Student: The target is a DUF2283 domain-containing protein from a Chloroflexota bacterium: MMLIEYDPEADALYIRLTKDESGHGEVSHTRELDEQRRVDIGEADEVIGVEILWASQGFTLAGLPQRREIGEALNSLGTFASVS

The starting binder is a nanobody: QVQLVESGGGLVQAGGSLRLSCAASGRTDSSKAMGWFRQAQGKEREFVATIRWSVGNTYYTNSVKGRFTISRDDATNTVYLQMNSLKPEDTAIYYCAAARKEVRSDDYLGDKVTYWGQGTQVTVSS

Backbone model:
Amino acid sequence: MMLIEYDPEADALYIRLTKDESGHGEVSHTRELDEQRRVDIGEADEVIGVEILWASQGFTLAGLPQRREIGEALNSLGTFASVS
Amino acid sequence: QVQLVESGGGLVQAGGSLRLSCAASGRTDSSKAMGWFRQAQGKEREFVATIRWSVGNTYYTNSVKGRFTISRDDATNTVYLQMNSLKPEDTAIYYCAAARKEVRSDDYLGDKVTYWGQGTQVTVSS
């Protein structure tokens, strides 16, 4: 189950990968994948969510968990044209 | 604008519990996160906990992990802080805060807070 939030003022996309798991969305730490992509990680090393900066300028899903599901969810929204 | 109304502070013995509430009113759709800061006498205001409203992620400062729980009620635009296993060092004025921007574990709410509550005193006796 996936929630997607876009903040147009910050041009930041947040993708929540899990809603009702152990930890209930408590973030233990955040890891930068690169300058554009940050991953919130729970106590059990599970990926809780992903933040994409400058999302309107295009971004990649490479290296993200649930990559296919994220891509399908973003395509159904029709908002982000430059997703790879 | 957003108004934040806090309640639930008081005096409690060490090991006890308190539940703080913060009701937000006004144009709450512009806030991206709500949370709690605290300020002990003679110290700087420090981050305690925050919750991202739409996606539900929670973030805590290390000293309260496992003891405090932040939660929300969408119907009433209220955020709660359940404080268990209280210690004398938790004594502080607790401030409700709301921010327009995303708050992450590596960002403190302090310079991103748009609205502050008036504060509620929590005193933990030894």

Numbering each chain sequentially, how does it sit?

Tutor: Every structure and outcome here is a prediction, with no binding measurements behind it. The nanobody's CDR2 loop lies against target strand residues E5, Y14 and R16, and its T58 pairs backbone to backbone with target G25 and V27. CDR3 reaches target T30, R38 and E51, while CDR1 touches target D7.

Student: What does N57H/R104N/S105V do? N57 hydrogen-bonds to target Y14 and R16, R104 forms a salt bridge with target E51, and S105 hydrogen-bonds to target T30.

Tutor: This mutant is predicted to bind worse than the start, and finds no reliable pose. Disturbing polar contacts in both loops may be responsible, but no single edit can be blamed.

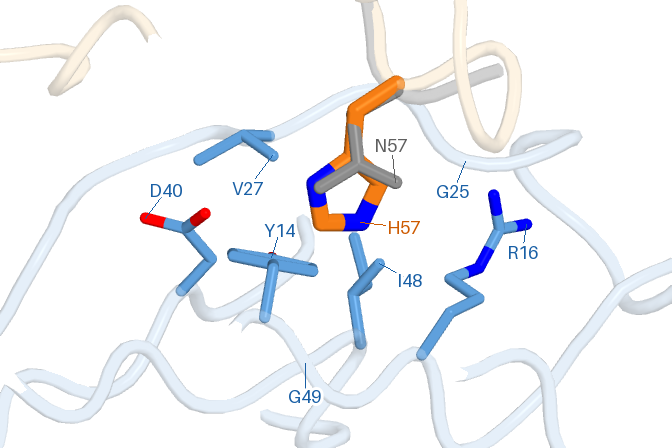
N57H on the starting pose near target Y14, R16 and V27, with the old side chain gray, the new one orange and target residues blue. Throughout, dashed lines are the polar contacts of just the one model drawn; the description keeps to bonds found in a majority of the models.

Student: And S54I/E102Y? S54 hydrogen-bonds to target E5, and E102 in CDR3 sits near the like-charged target D7.

Tutor: The pair is predicted to boost binding greatly and becomes the running best. I54 rests against E5, while Y102 covers target D7, A10, A12 and E51 and hydrogen-bonds to E51. Relieving repulsion and filling that patch probably help, though the edits share the credit.

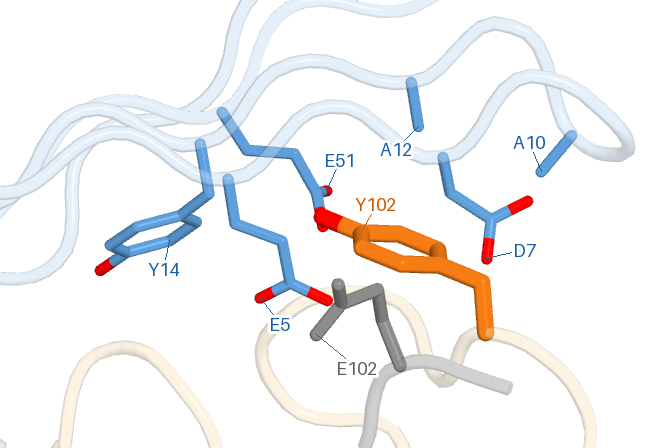
E102Y among target D7, A10, A12 and E51.

Student: What if Y102L replaces that ring and its hydroxyl?

Tutor: Predicted binding is far weaker. L102 touches only target D7, and binder K32 loses its salt bridge to that residue. Leucine apparently lacks the reach, and it cannot replace the hydroxyl's bond.

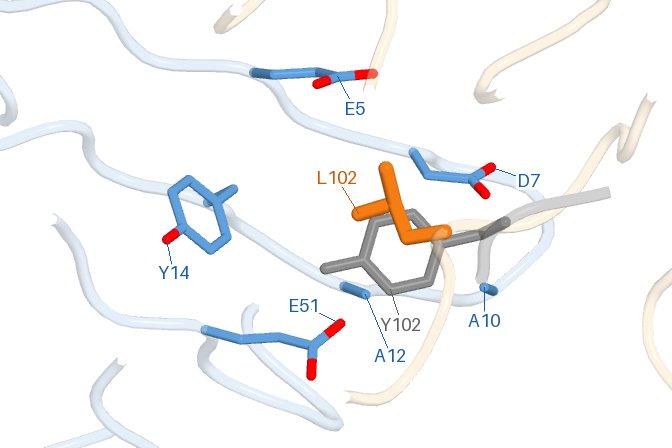
Y102L beside target D7, A10, A12 and E51.

Student: How about I54R/V103S/S105R? I54 touches target E5, V103 grazes target E51, and S105 hydrogen-bonds to target R38, D40 and E51.

Tutor: By the model, it is much less likely to bind, and its placement is uncertain. Arginine at 105 might crowd and repel R38, though the other edits could matter too.

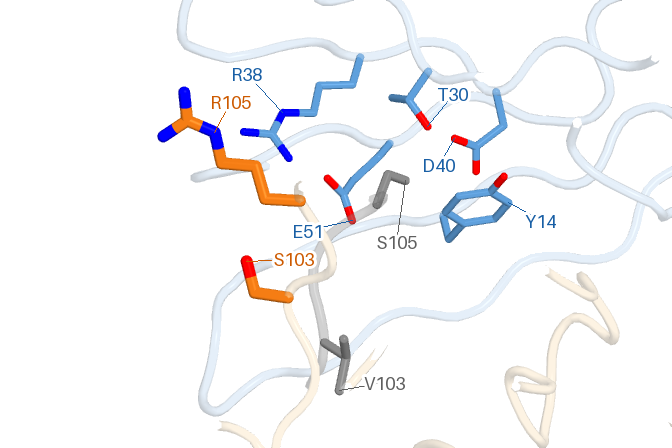
S105R and V103S on the earlier pose, near target R38, D40 and E51.

Student: What of R100T/Y108N/L109Y, at CDR3 positions with no lasting target contact?

Tutor: It is predicted to bind more tightly, so these edits join the running best. The new residues also stay clear of the target. Elsewhere, Y102 gains target E5, and S105 trades a hydrogen bond to target D40 for one to E51. The loop may settle differently, but direct contacts don't explain the gain.

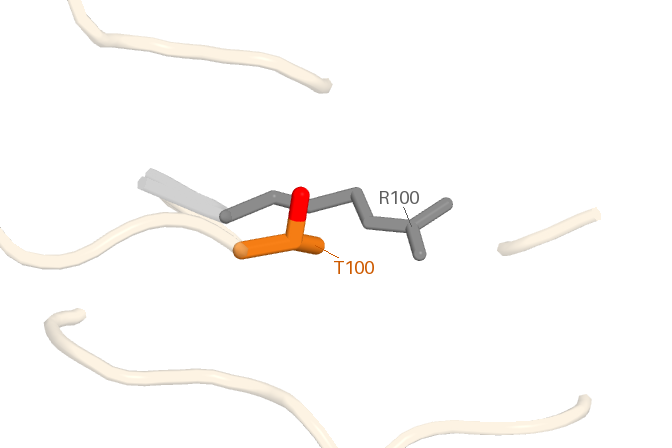
R100T, with no target residue close enough to draw.

Student: And V55H/Y102R? V55 nestles against target L3, Y14 and R16, while Y102 spans the patch from target E5 to E51.

Tutor: These edits are predicted to diminish binding sharply. R102 forms salt bridges with target D7 and E51, but H55 loses the contact with L3. Complementary charge seems not to make up for the altered fit.

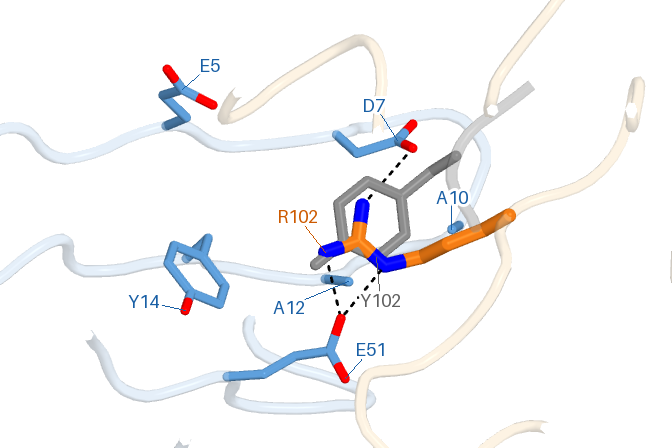
Y102R near target D7, A10, A12 and E51.

Student: S105 hydrogen-bonds to target E51 through both side chain and backbone. What does S105A do?

Tutor: It is predicted to bind worse. A105 has no stable contact, and binder R52 switches its salt bridge from target E51 to E5. The serine hydroxyl probably helps anchor CDR3.

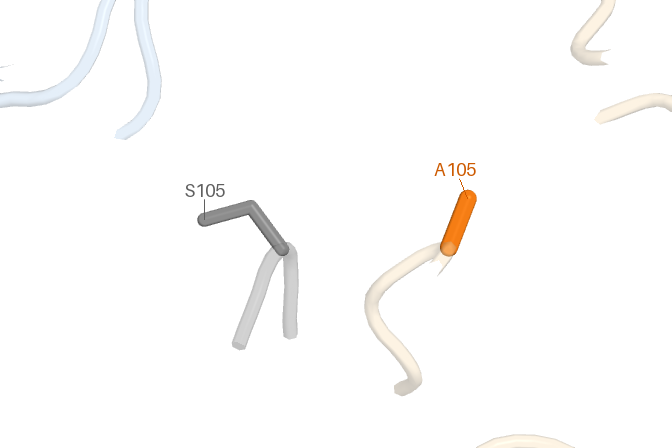
S105A, with the old binder laid onto the new pose and no target residue close enough to draw.

Student: What about K32E/R52A/G56N? K32 pairs with target D7, R52 touches target Y14 and pairs with E51, and G56 skims target R16.

Tutor: Binding is far less likely, by the model, and no dependable pose emerges. Plausibly, the cost comes from removing both salt bridges and facing D7 with an acid.

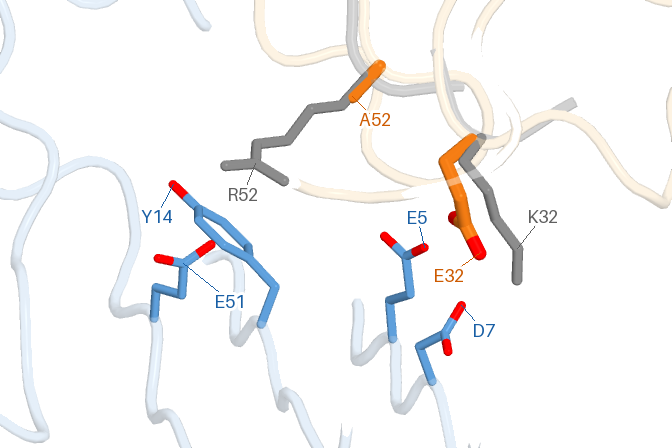
K32E and R52A on the earlier pose, near target D7, Y14 and E51.

Student: Y102 touches target E5, D7, A10, A12 and E51. How does Y102H compare?

Tutor: The mutant is predicted to bind more weakly. H102 keeps A10, A12 and the hydrogen bond to E51, but loses E5 and D7. The smaller ring seems to cover too little of the patch.

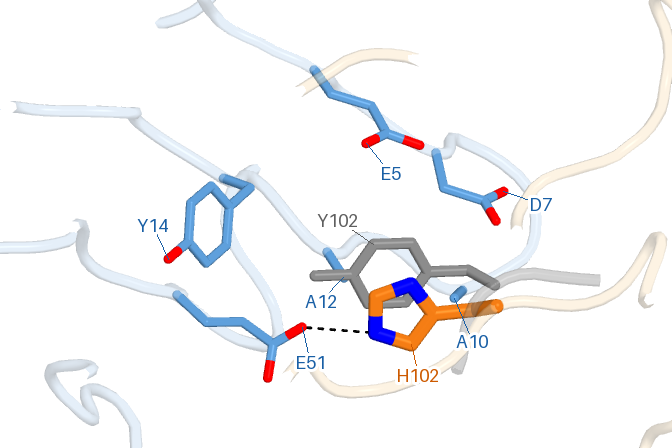
Y102H among target E5, D7, A10, A12 and E51.

Student: And N57V? N57 hydrogen-bonds to target Y14 and R16 and touches V27.

Tutor: Predicted binding is better, and the running best takes on valine. V57 fits against target Y14, R16 and I48, and binder G56 gains a backbone hydrogen bond to R16. A compact nonpolar group apparently suits this spot better than an amide, despite the bonds given up.

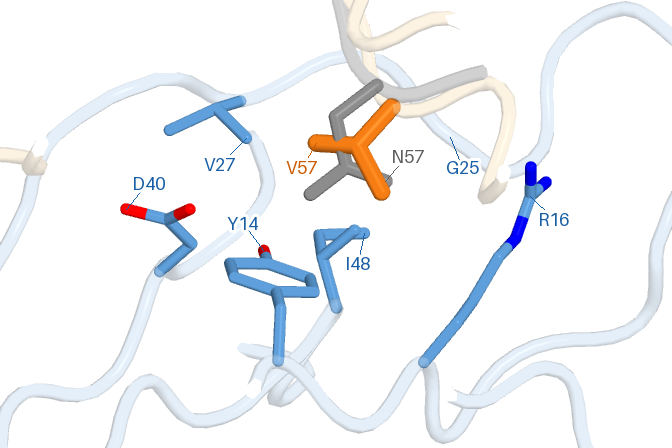
N57V beside target Y14, R16 and I48.

Student: What happens with V57P/Y102L/D111K? V57 and Y102 sit in those patches, while D111 has no persistent target contact.

Tutor: It is predicted to bind far worse, with no trustworthy pose. Leucine at 102 has already proved costly in the model, and proline may also distort the CDR2 backbone.

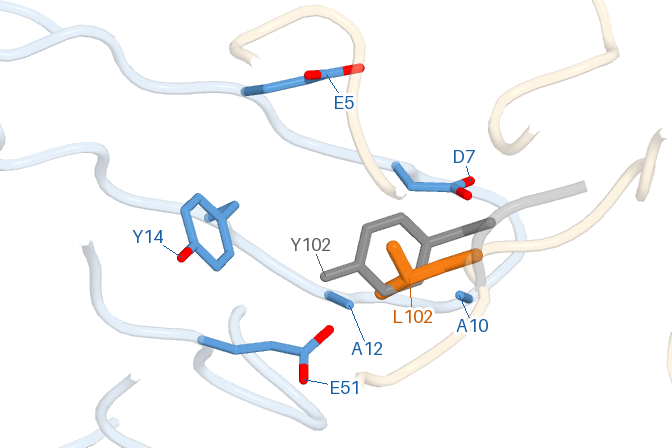
Y102L near target D7, A12 and E51.

Student: And R52N/S105M/D106L? R52 pairs with target E51, S105 hydrogen-bonds to target R38 and E51, and D106 pairs with R38.

Tutor: A large drop in binding is predicted. N52 hydrogen-bonds to target E5, M105 touches target V27, and L106 makes no lasting contact. Dismantling the polar network around R38 and E51 is the likely cause.

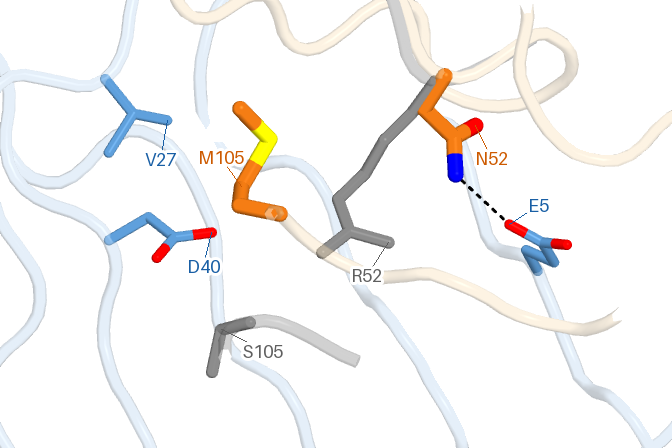
S105M and R52N near target E5, V27 and D40, with the old binder laid onto the new pose.

Student: What about R52W/G56Y? R52 lies against target Y14 while pairing with E51, and G56's backbone bonds to target R16.

Tutor: This mutant is much less likely to bind, by the model, and cannot be placed with confidence. Tryptophan forfeits the salt bridge, and the bulky rings may crowd CDR2.

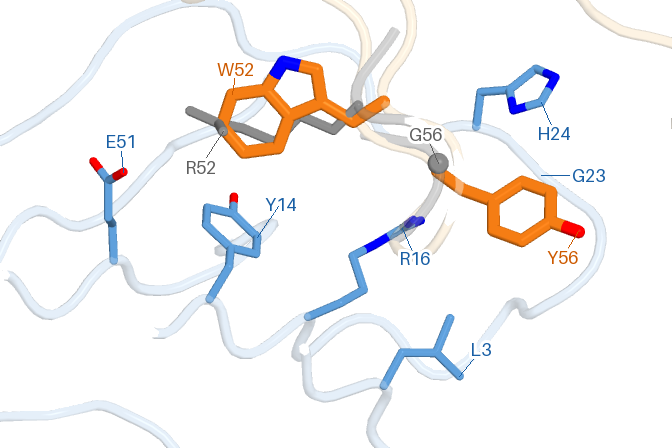
G56Y and R52W near target Y14, R16 and E51.

Student: How does T58R/Y59V/Y102D fare? T58 bonds to the target backbone at G25 and V27, Y59 touches target V27 and hydrogen-bonds to D40, and Y102 bonds to target E51.

Tutor: It is predicted to bind much more weakly. The backbone pairing survives, but R58 approaches target R16, V59 loses D40, and D102 sits near E51. Repulsion between like charges and lost aromatic coverage probably add up.

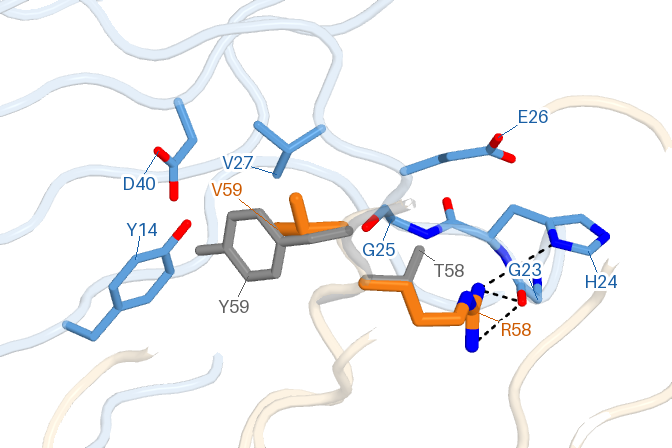
T58R and Y59V near target G25, V27 and D40.

Student: R104 touches target L53 but lies near the positive target R38, and S105 bonds to R38 and E51. What does R104I/S105G do?

Tutor: It is predicted to diminish binding greatly. I104 contacts R38 and E51, G105 only brushes R38, and binder D106 loses its salt bridge. Losing the serine may outweigh any relief of repulsion, consistent with S105A.

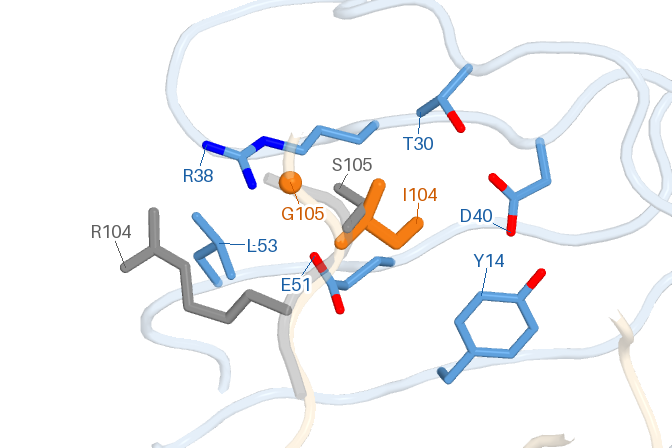
R104I and S105G near target R38, E51 and L53.

Student: What about Y102L alone on the running best, where tyrosine still spans target E5, D7, A10, A12 and E51?

Tutor: It is predicted to bind worse, though less severely than before. L102 keeps E5, D7 and A12 but misses A10 and E51, and binder K32 again loses its salt bridge. Tyrosine's length and hydroxyl still appear to matter.

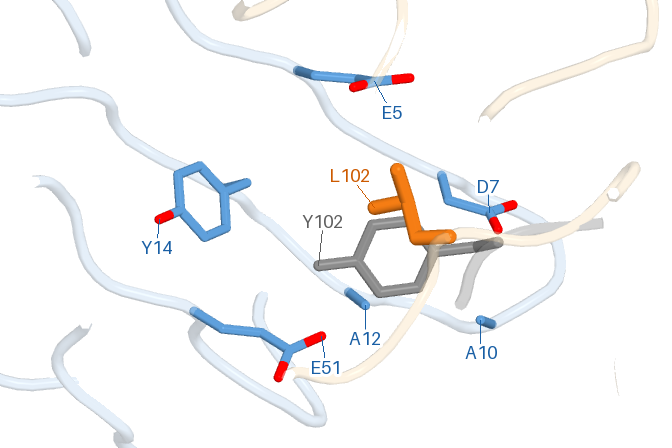
Y102L among target E5, D7, A10, A12 and E51.

Student: Which design is best overall?

Tutor: The one carrying S54I/N57V/R100T/E102Y/Y108N/L109Y, which has a confidently modelled interface and is predicted to bind far better than the start.

Its sequence is: QVQLVESGGGLVQAGGSLRLSCAASGRTDSSKAMGWFRQAQGKEREFVATIRWIVGVTYYTNSVKGRFTISRDDATNTVYLQMNSLKPEDTAIYYCAAATKYVRSDDNYGDKVTYWGQGTQVTVSS

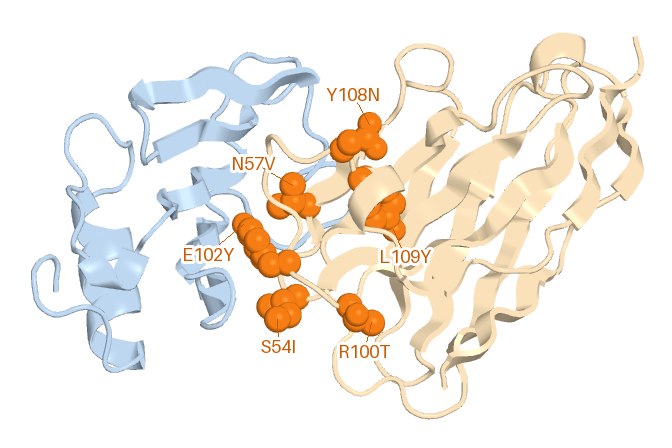
The whole final complex, target pale blue and binder pale orange, with side chains that differ from the start as orange spheres.

Student: So what does this target want from a binder?

Tutor: The predictions favor tyrosine at binder position 102, spanning target E5, D7, A10 and A12 and bonding to E51. They favor compact, nonpolar valine at 57 against target Y14, R16 and I48, and serine at 105 for hydrogen bonds to target R38 and E51. Single edits support all three.

Evidence from combined edits is less certain. It favors keeping the binder's K32, R52 and D106 for salt bridges, I54 and V55 for nonpolar contact, glycine at 56, T58 along the target backbone, and Y59 against target V27 and D40. The predictions argue against shorter side chains at 102, losing the hydroxyl at 105, and placing like charges beside target D7, E51 or R16.